# Design review of a nanobody against a clostridial multidrug transporter

The nanobody covers a patch of a multidrug transporter from Clostridia where a helical surface, mixing charged and nonpolar side chains, lies beside a largely hydrophobic loop. All structures and binding outcomes here are computed predictions, and none is an experimental measurement.

Target sequence, possibly a single domain: MSVADNVKEADWRLFRSRLPIWQEAYMERLNREYIALLSGTGSASEKFWELEKRMREDKRRGGVVMRMSRSDMELNLLSLLSDGVISIADLDGFSEELREKLAFVLWGRGDWDHGDS

Starting nanobody: QVQLVESGGGSVQAGGSLRLSCAASGYIDDNNIVGWFRQAPGKEREGVAALMVFVGLTYYADSVKGRFTVSLDNAKNTVYLQMNSLKPEDTALYYCAASAEWRLGVLSRGVYDYWGQGTQVTVSA

This is the structural model for those sequences.
């Protein structure tokens, strides 16, 4: 039995519908950070190269680009949580089994999203 | 690799309709994003319509919303752009585009990895 066979259809449908919303919100946050960076102190050339570095790093995150498959859904959700794209609260509507599994894995890894602080 | 070939362009009077086709030679899967762009003489290439295959969501430029419809026929591996109520300002070279990865901002040309050669659409007053 493959990992894809263990993914609940309702969770998969919900993930597909929510991902664009989460990614758009995440990139809005990134854009605000870039504006703040460019508006801050420092020489023009220093800001230019800091922005280039930030964008190069940020564009690799699941909040910006993703390779989607049913079997990777849990790993993709973990990555989004770890990167602060979403929080556990954003998983409202997903199955309790999935929410508990993700919370447990993040607690065990120490990658817990601290967005409630 | 995906190779894209557009067809279906031509001349039409204002108010008319055309349907553009884009034949893909590679596999289009759920992660692909397909889009249509156009470039009028002296203007930048602009996004017109896009389809995020995985979620079935479509996006349209404000200038074409309600008049154009993008779709995909998986059996024929072909992307369509149905253009209704055509206006002279729709005159342009139309390009099909595809991205191998899931990305947002799908009306931005920077999202797309693969491009066709274009098909001309001319709308006379």
């Amino acid at each position: 039995m493959s990992v894809a066979d263990n993914v609940k259809e309702a969770d998969w449908r919900l993930f597909r519908s929510r991902l664009p919303i989460w990614q758009e919100a995440y990139m809005e946050r990134l854009n605000r950070e870039y504006i703040a960076l460019l508006s801050g102190t420092g020489s023009a050339s220093e800001k230019f190269w800091e922005l280039e570095k930030r964008m190069r790093e940020d564009k690799r995150r699941g909040g910006v680009v993703m390779r989607m498959s049913r079997s990777d859904m849990e790993l993709n959700l973990l990555s989004l949580l770890s990167d602060g794209v979403i929080s556990i609260a954003d998983l409202d509507g997903f199955s309790e089994e999935l929410r508990e599994k993700l919370a447990f894995v993040l607690w065990g890894r120490g990658d817990w999203d601290h967005g409630d602080s | 690799q995906v190779q894209l070939v557009e067809s279906g362009g031509g001349s039409v009077q204002a108010g008319g309709s055309l349907r553009l086709s884009c034949a893909a030679s590679g596999y289009i899967d759920d992660n692909n994003i397909v889009g249509w762009f156009r470039q009028a003489p002296g203007k930048e290439r602009e996004g017109v319509a896009a389809l995020m295959v995985f979620v079935g969501l479509t996006y349209y430029a404000d200038s074409v919303k309600g008049r154009f419809t993008v779709s995909l026929d998986n059996a024929k591996n072909t992307v369509y752009l149905q253009m209704n109520s055509l206006k002279p300002e729709d005159t342009a070279l139309y390009y099909c585009a595809a991205s191998a990865e899931w990305r947002l901002g799908v009306l931005s040309r920077g999202v797309y990895d693969y491009w066709g050669q274009g098909t001309q659409v001319t709308v006379s007053a």

Residues are numbered sequentially along each chain, without an antibody numbering scheme. At the start, the binder's third binding loop, CDR3, spans both parts of the patch, with Trp102 reaching from the target's helical surface to its loop. CDR2 rests against target Arg16, while Asp29 in CDR1 forms a salt bridge with target Arg67.

1. If the binder is edited by swapping valine 55 to isoleucine, it is predicted to bind about as strongly. Both side chains at this CDR2 position lie against target Arg16, and the extra carbon finds no new partner. The starting design remains the running best.

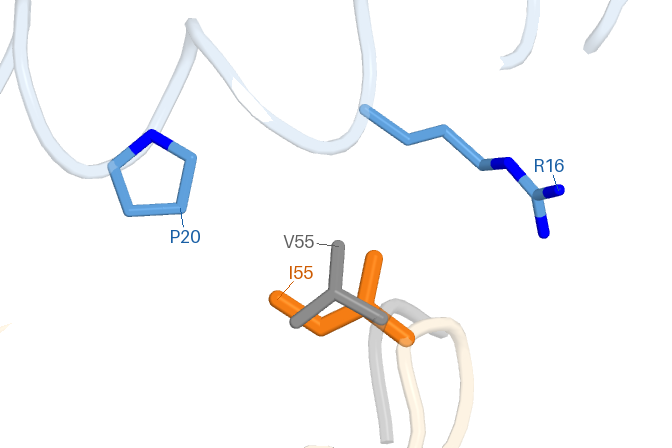
Valine 55 to isoleucine near target Arg16 and Pro20, with the old side chain gray, the new one orange and target residues blue. These views use one predicted model apiece and draw its polar contacts as dashes; a bond that most other predictions lack is treated as absent in the text.

2. For phenylalanine 54 to histidine, binding is expected to fall. The CDR2 phenylalanine nestles against target Trp12, Arg16 and Met68, whereas the variant cannot be placed reliably on the target. A smaller, more polar ring probably suits these mostly nonpolar contacts less well, and Phe54 stays.

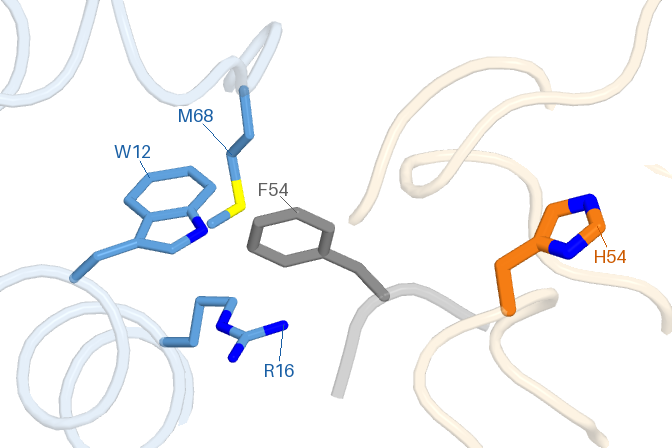
Phenylalanine 54 to histidine, laid onto the earlier pose beside target Trp12, Arg16 and Met68.

3. Predicted affinity with arginine 103 to histidine declines from the running best. Arg103 in CDR3 leans on target Val65, and with histidine the binding position becomes uncertain. A long, flexible side chain may cover the valine in a way that a short ring cannot. The swap is dropped.

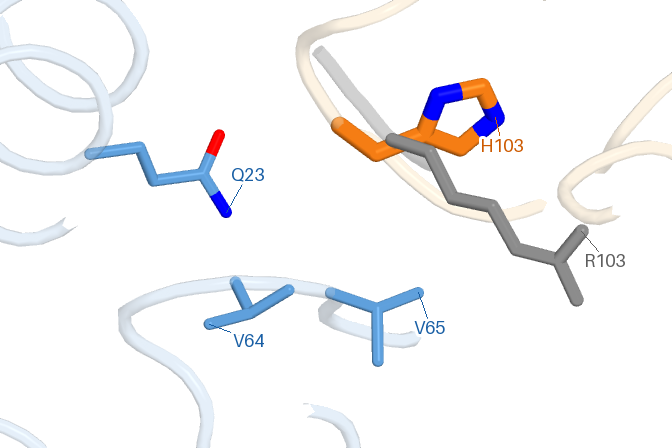
Arginine 103 to histidine, with target Gln23, Val64 and Val65.

4. If tryptophan 102 is swapped to lysine, the binder is predicted to bind less strongly. The tryptophan covers target Leu19 and Pro20, hydrogen-bonds to Gln23 and pairs backbone to backbone with Met66. No dependable arrangement emerges for the lysine design, plausibly because it brings a charge to a hydrophobic surface. Trp102 is retained.

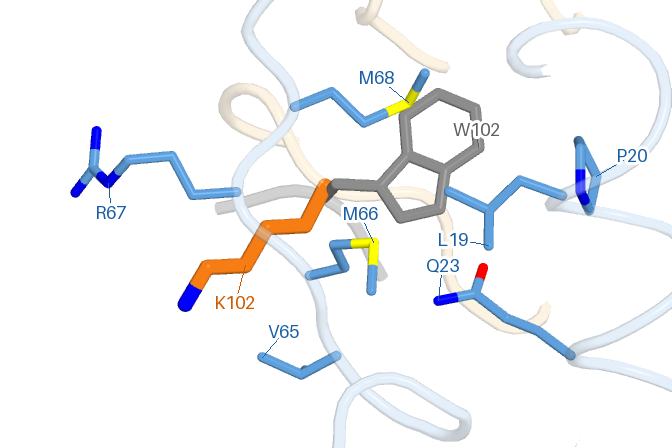
Tryptophan 102 to lysine, with target Leu19, Pro20, Gln23 and Val65 through Met68.

5. For leucine 104 to tyrosine, the model expects binding to fall. This CDR3 leucine lies along target Pro20, Gln23, Glu24 and Met27. The larger ring may crowd that helical surface, although the variant's placement is too uncertain to show it. The starting design still leads.

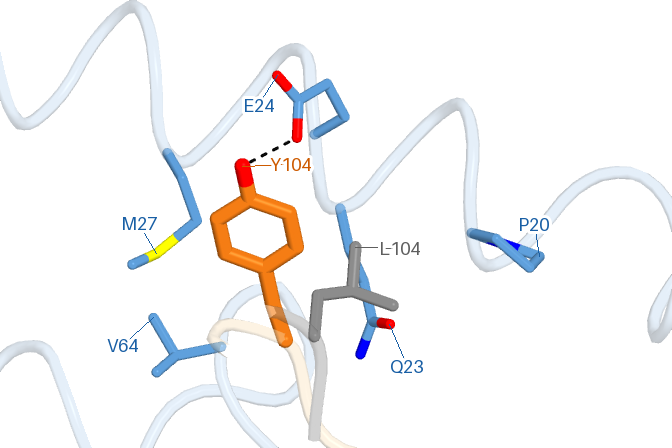
Leucine 104 to tyrosine, with target Pro20, Gln23, Glu24, Met27 and Val64.

6. Predicted affinity with serine 99 to glutamine improves on the running best. Neither residue at this CDR3 position touches the target consistently, but contacts shift elsewhere. Binder Phe54 trades target Trp12 and Met68 for Arg13, binder Val55 picks up target Ser17, and binder Asn31 loses its hydrogen bond to the backbone of target Met68. These mixed changes do not explain the gain, which may come indirectly from loop shape. Gln99 is carried forward.

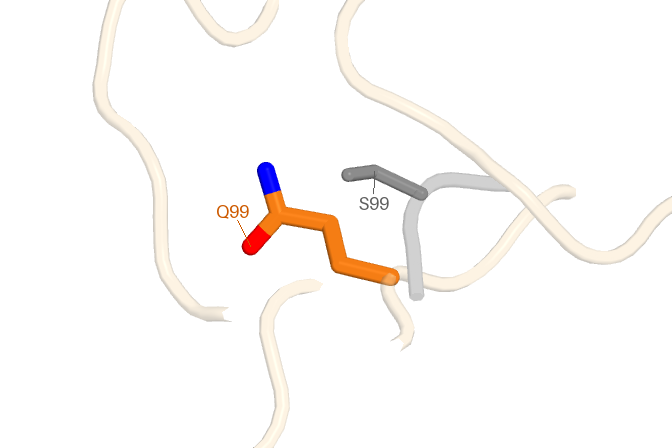
Serine 99 to glutamine, with no target residue close enough to draw.

7. If arginine 109 is swapped to threonine, the binder is expected to bind about as strongly as before. This CDR3 position has no lasting contact with the target in either form. Binder Phe54 loses touch with target Arg13, which suggests that this contact matters little. The running best keeps Arg109.

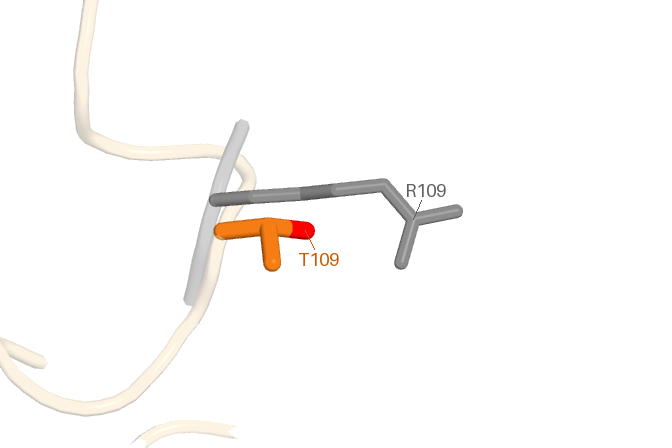
Arginine 109 to threonine, with no target residue within drawing range.

8. For isoleucine 33 to alanine together with leucine 104 to proline, the model expects binding to rise sharply. Position 33 in CDR1 makes no steady target contact before or after. At position 104, proline keeps target Gln23 but gives up Pro20, Glu24 and Met27. Meanwhile, binder Asn31 regains its hydrogen bond to the backbone of target Met68, and binder Val55 gains contact with target Arg16. Proline restricts the backbone and may hold CDR3 in a favorable shape, but this design alone cannot separate the swaps. Both enter the running best.

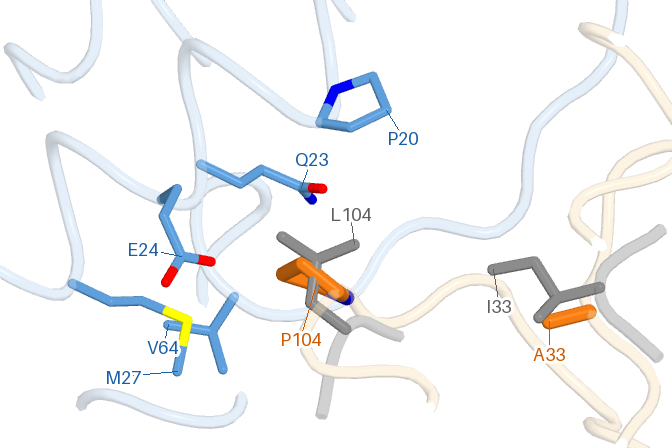
Leucine 104 to proline and isoleucine 33 to alanine, with target Pro20, Gln23, Glu24, Met27 and Val64.

9. Predicted affinity with valine 106 to glycine shows no real departure from the running best. Neither residue engages the target steadily, so this CDR3 side chain appears to contribute little to the interface. Val106 stays.

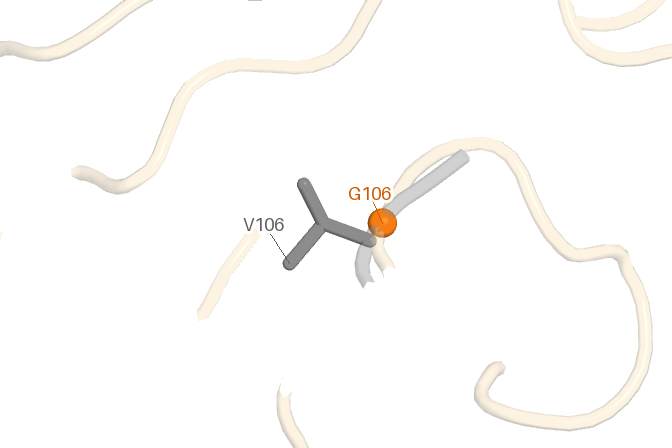
Valine 106 to glycine, with no target residue near enough to show.

10. If proline 104 is swapped back to leucine, the binder is predicted to bind far less strongly. Leucine again touches target Pro20, Glu24 and Met27 as well as Gln23, so broader contact is no guide to the outcome here. Because binder Ala33 is unchanged, this design isolates the value of proline, perhaps as a brace for the loop. Whether Ala33 also helps is unresolved, and Pro104 is kept.

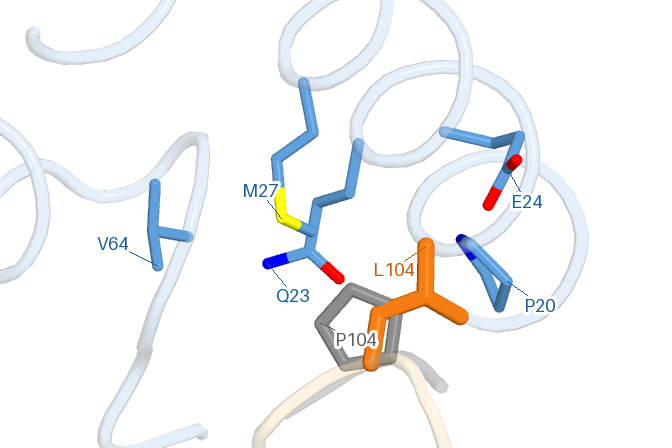
Proline 104 to leucine, with target Pro20, Gln23, Glu24, Met27 and Val64.

11. For tryptophan 102 to methionine, binding is expected to hold. Methionine keeps the contact with target Leu19 and the backbone pairing with Met66, and it hydrogen-bonds to Gln23 through its own backbone, but it loses Pro20 and Met68. Target Arg16 exchanges its contact with binder Val55 for a salt bridge with binder Asp30, and binder Pro104 reaches target Met27. A flexible hydrophobic residue seems able to stand in for the ring, possibly helped by these adjustments. The running best retains Trp102.

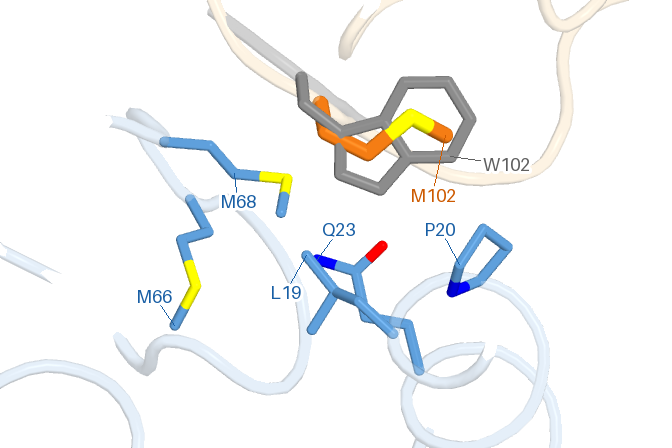
Tryptophan 102 to methionine, with target Leu19, Pro20, Gln23, Met66 and Met68.

12. Predicted affinity with tryptophan 102 to leucine and proline 104 to lysine drops far below the running best. The original pair engages target Leu19, Pro20, Gln23, Met66 and Met68, while the variant yields no trustworthy complex. Losing proline is a plausible cause given design 10, though a branched leucine may also fit poorly at position 102. Neither swap is kept.

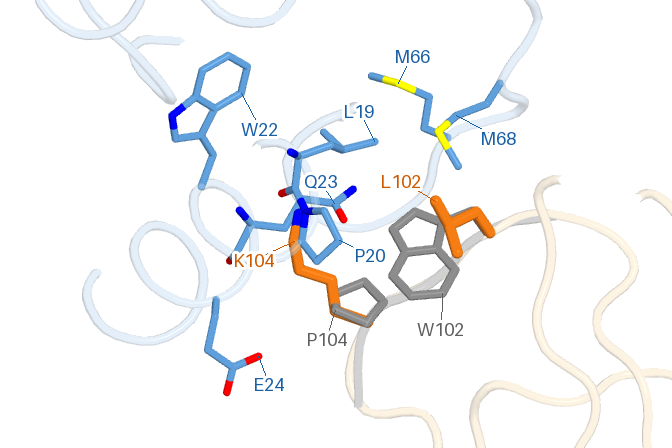
Tryptophan 102 to leucine and proline 104 to lysine, laid onto the earlier pose near target Leu19, Pro20, Gln23 and Met66.

13. If the binder takes both asparagine 31 to aspartate and arginine 103 to lysine, it is predicted to bind less strongly. Asn31 in CDR1 touches target Trp12 and Met68, and hydrogen-bonds to Arg16 and the Met68 backbone. Aspartate stays against Met68 and forms a salt bridge with Arg16, but loses Trp12 and the backbone bond. Binder Lys103 meets target Val65 just as arginine does. The contacts therefore point tentatively to position 31, where a carboxylate cannot donate a hydrogen bond as the amide can. The pair is set aside.

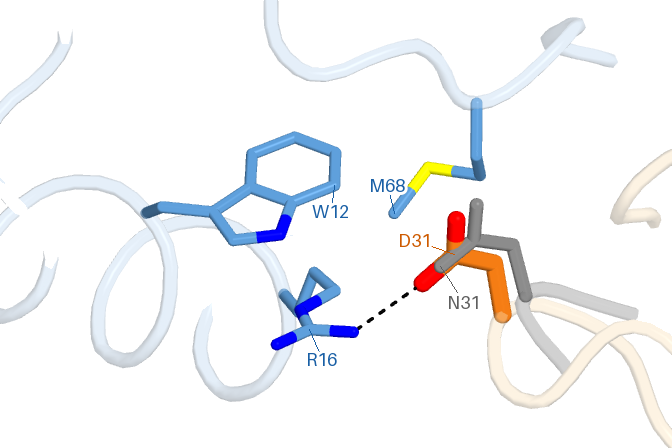
Asparagine 31 to aspartate, with target Trp12, Arg16 and Met68.

14. For asparagine 31 to methionine with tryptophan 102 to arginine, the model expects binding to fall steeply. The variant's position is too uncertain for its contacts to be read. Methionine cannot reproduce the amide's hydrogen bonds to target Arg16 and Met68, and arginine puts a charge where tryptophan covers target Leu19 and Pro20. Either or both could be responsible, and the running best is unchanged.

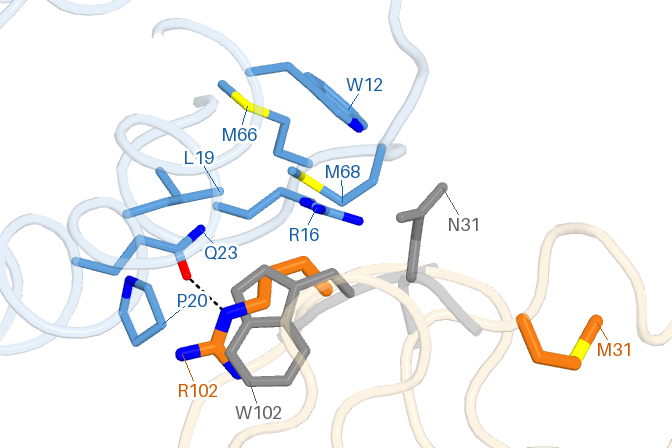
Tryptophan 102 to arginine and asparagine 31 to methionine, near target Trp12, Arg16, Leu19, Pro20 and Met68.

15. Predicted affinity with valine 55 to leucine and arginine 103 to lysine improves on the running best. Leucine keeps target Ser17 and lets go of Arg16, while lysine preserves the contact with target Val65. These contacts offer no clear reason for the gain, and neither swap is tested alone. Both are carried forward.

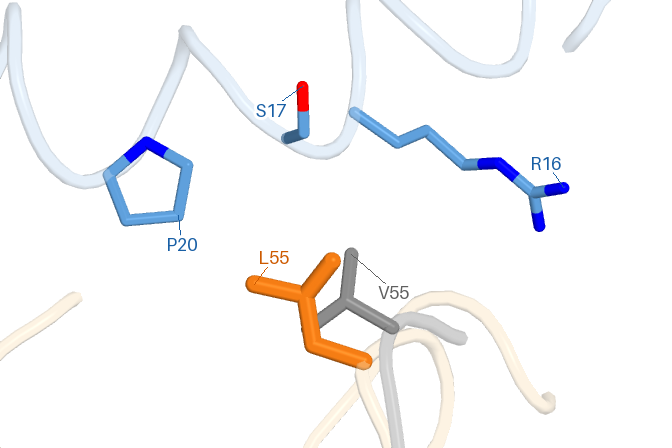
Valine 55 to leucine, with target Arg16, Ser17 and Pro20.

16. If leucine 55 is swapped to tryptophan, the binder is expected to bind less strongly. The ring leaves target Ser17 for Arg13 and Arg16, and the neighboring binder residue Phe54 loses target Met68. The added bulk probably shifts how CDR2 sits, and Leu55 stays.

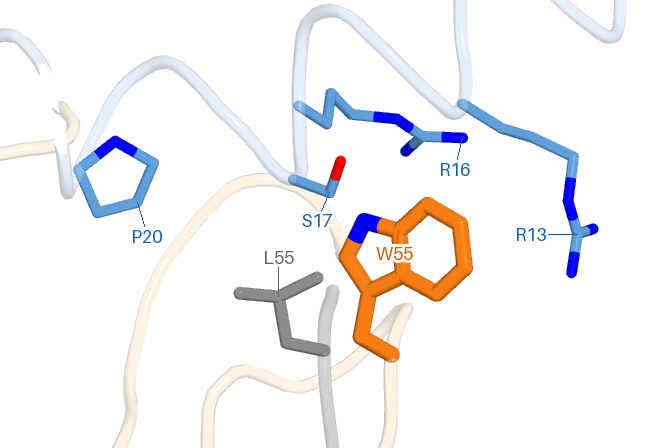
Leucine 55 to tryptophan, with target Arg13, Arg16, Ser17 and Pro20.

Design 15 is the best overall and is predicted to bind far more strongly than the start, with a confidently modelled interface. It differs from the starting nanobody by Ala33, Leu55, Gln99, Lys103 and Pro104.

Final nanobody: QVQLVESGGGSVQAGGSLRLSCAASGYIDDNNAVGWFRQAPGKEREGVAALMVFLGLTYYADSVKGRFTVSLDNAKNTVYLQMNSLKPEDTALYYCAAQAEWKPGVLSRGVYDYWGQGTQVTVSA

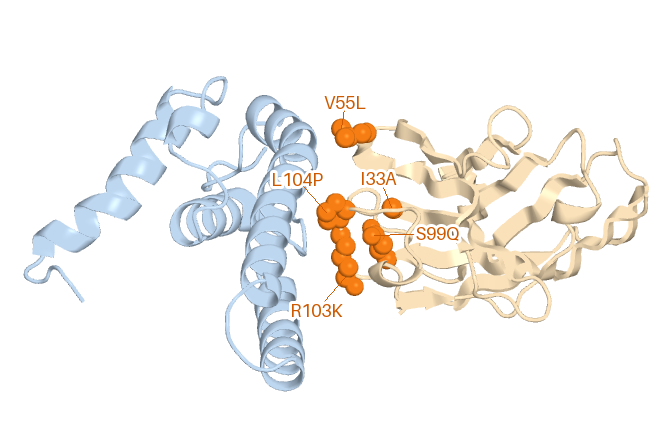
The final complex, with the target pale blue, the binder pale orange and side chains that differ from the start as orange spheres.

Against this target, the predictions favor a CDR3 that bridges the helical surface and the loop. Binder position 102 suits tryptophan or methionine, covering target Leu19 and pairing with the backbone of Met66. Position 103 suits a long arginine or lysine against target Val65. Position 104 strongly favors proline beside target Gln23, despite its smaller footprint. Binder Gln99 helps without steady target contact, which suggests that loop shape also matters.

In the other binder loops, the predictions favor keeping Asn31, which hydrogen-bonds to target Arg16 and the Met68 backbone, and Phe54, whose nonpolar ring ends up against target Arg16, Pro20 and Met68. Binder position 55 suits a medium-sized aliphatic residue beside target Ser17. The swaps to avoid are histidine at 54 or 103, tryptophan at 55, lysine at 102, and leucine or tyrosine at 104. Aspartate or methionine at 31, leucine or arginine at 102, and lysine at 104 are also suspect, though each is seen only alongside another swap.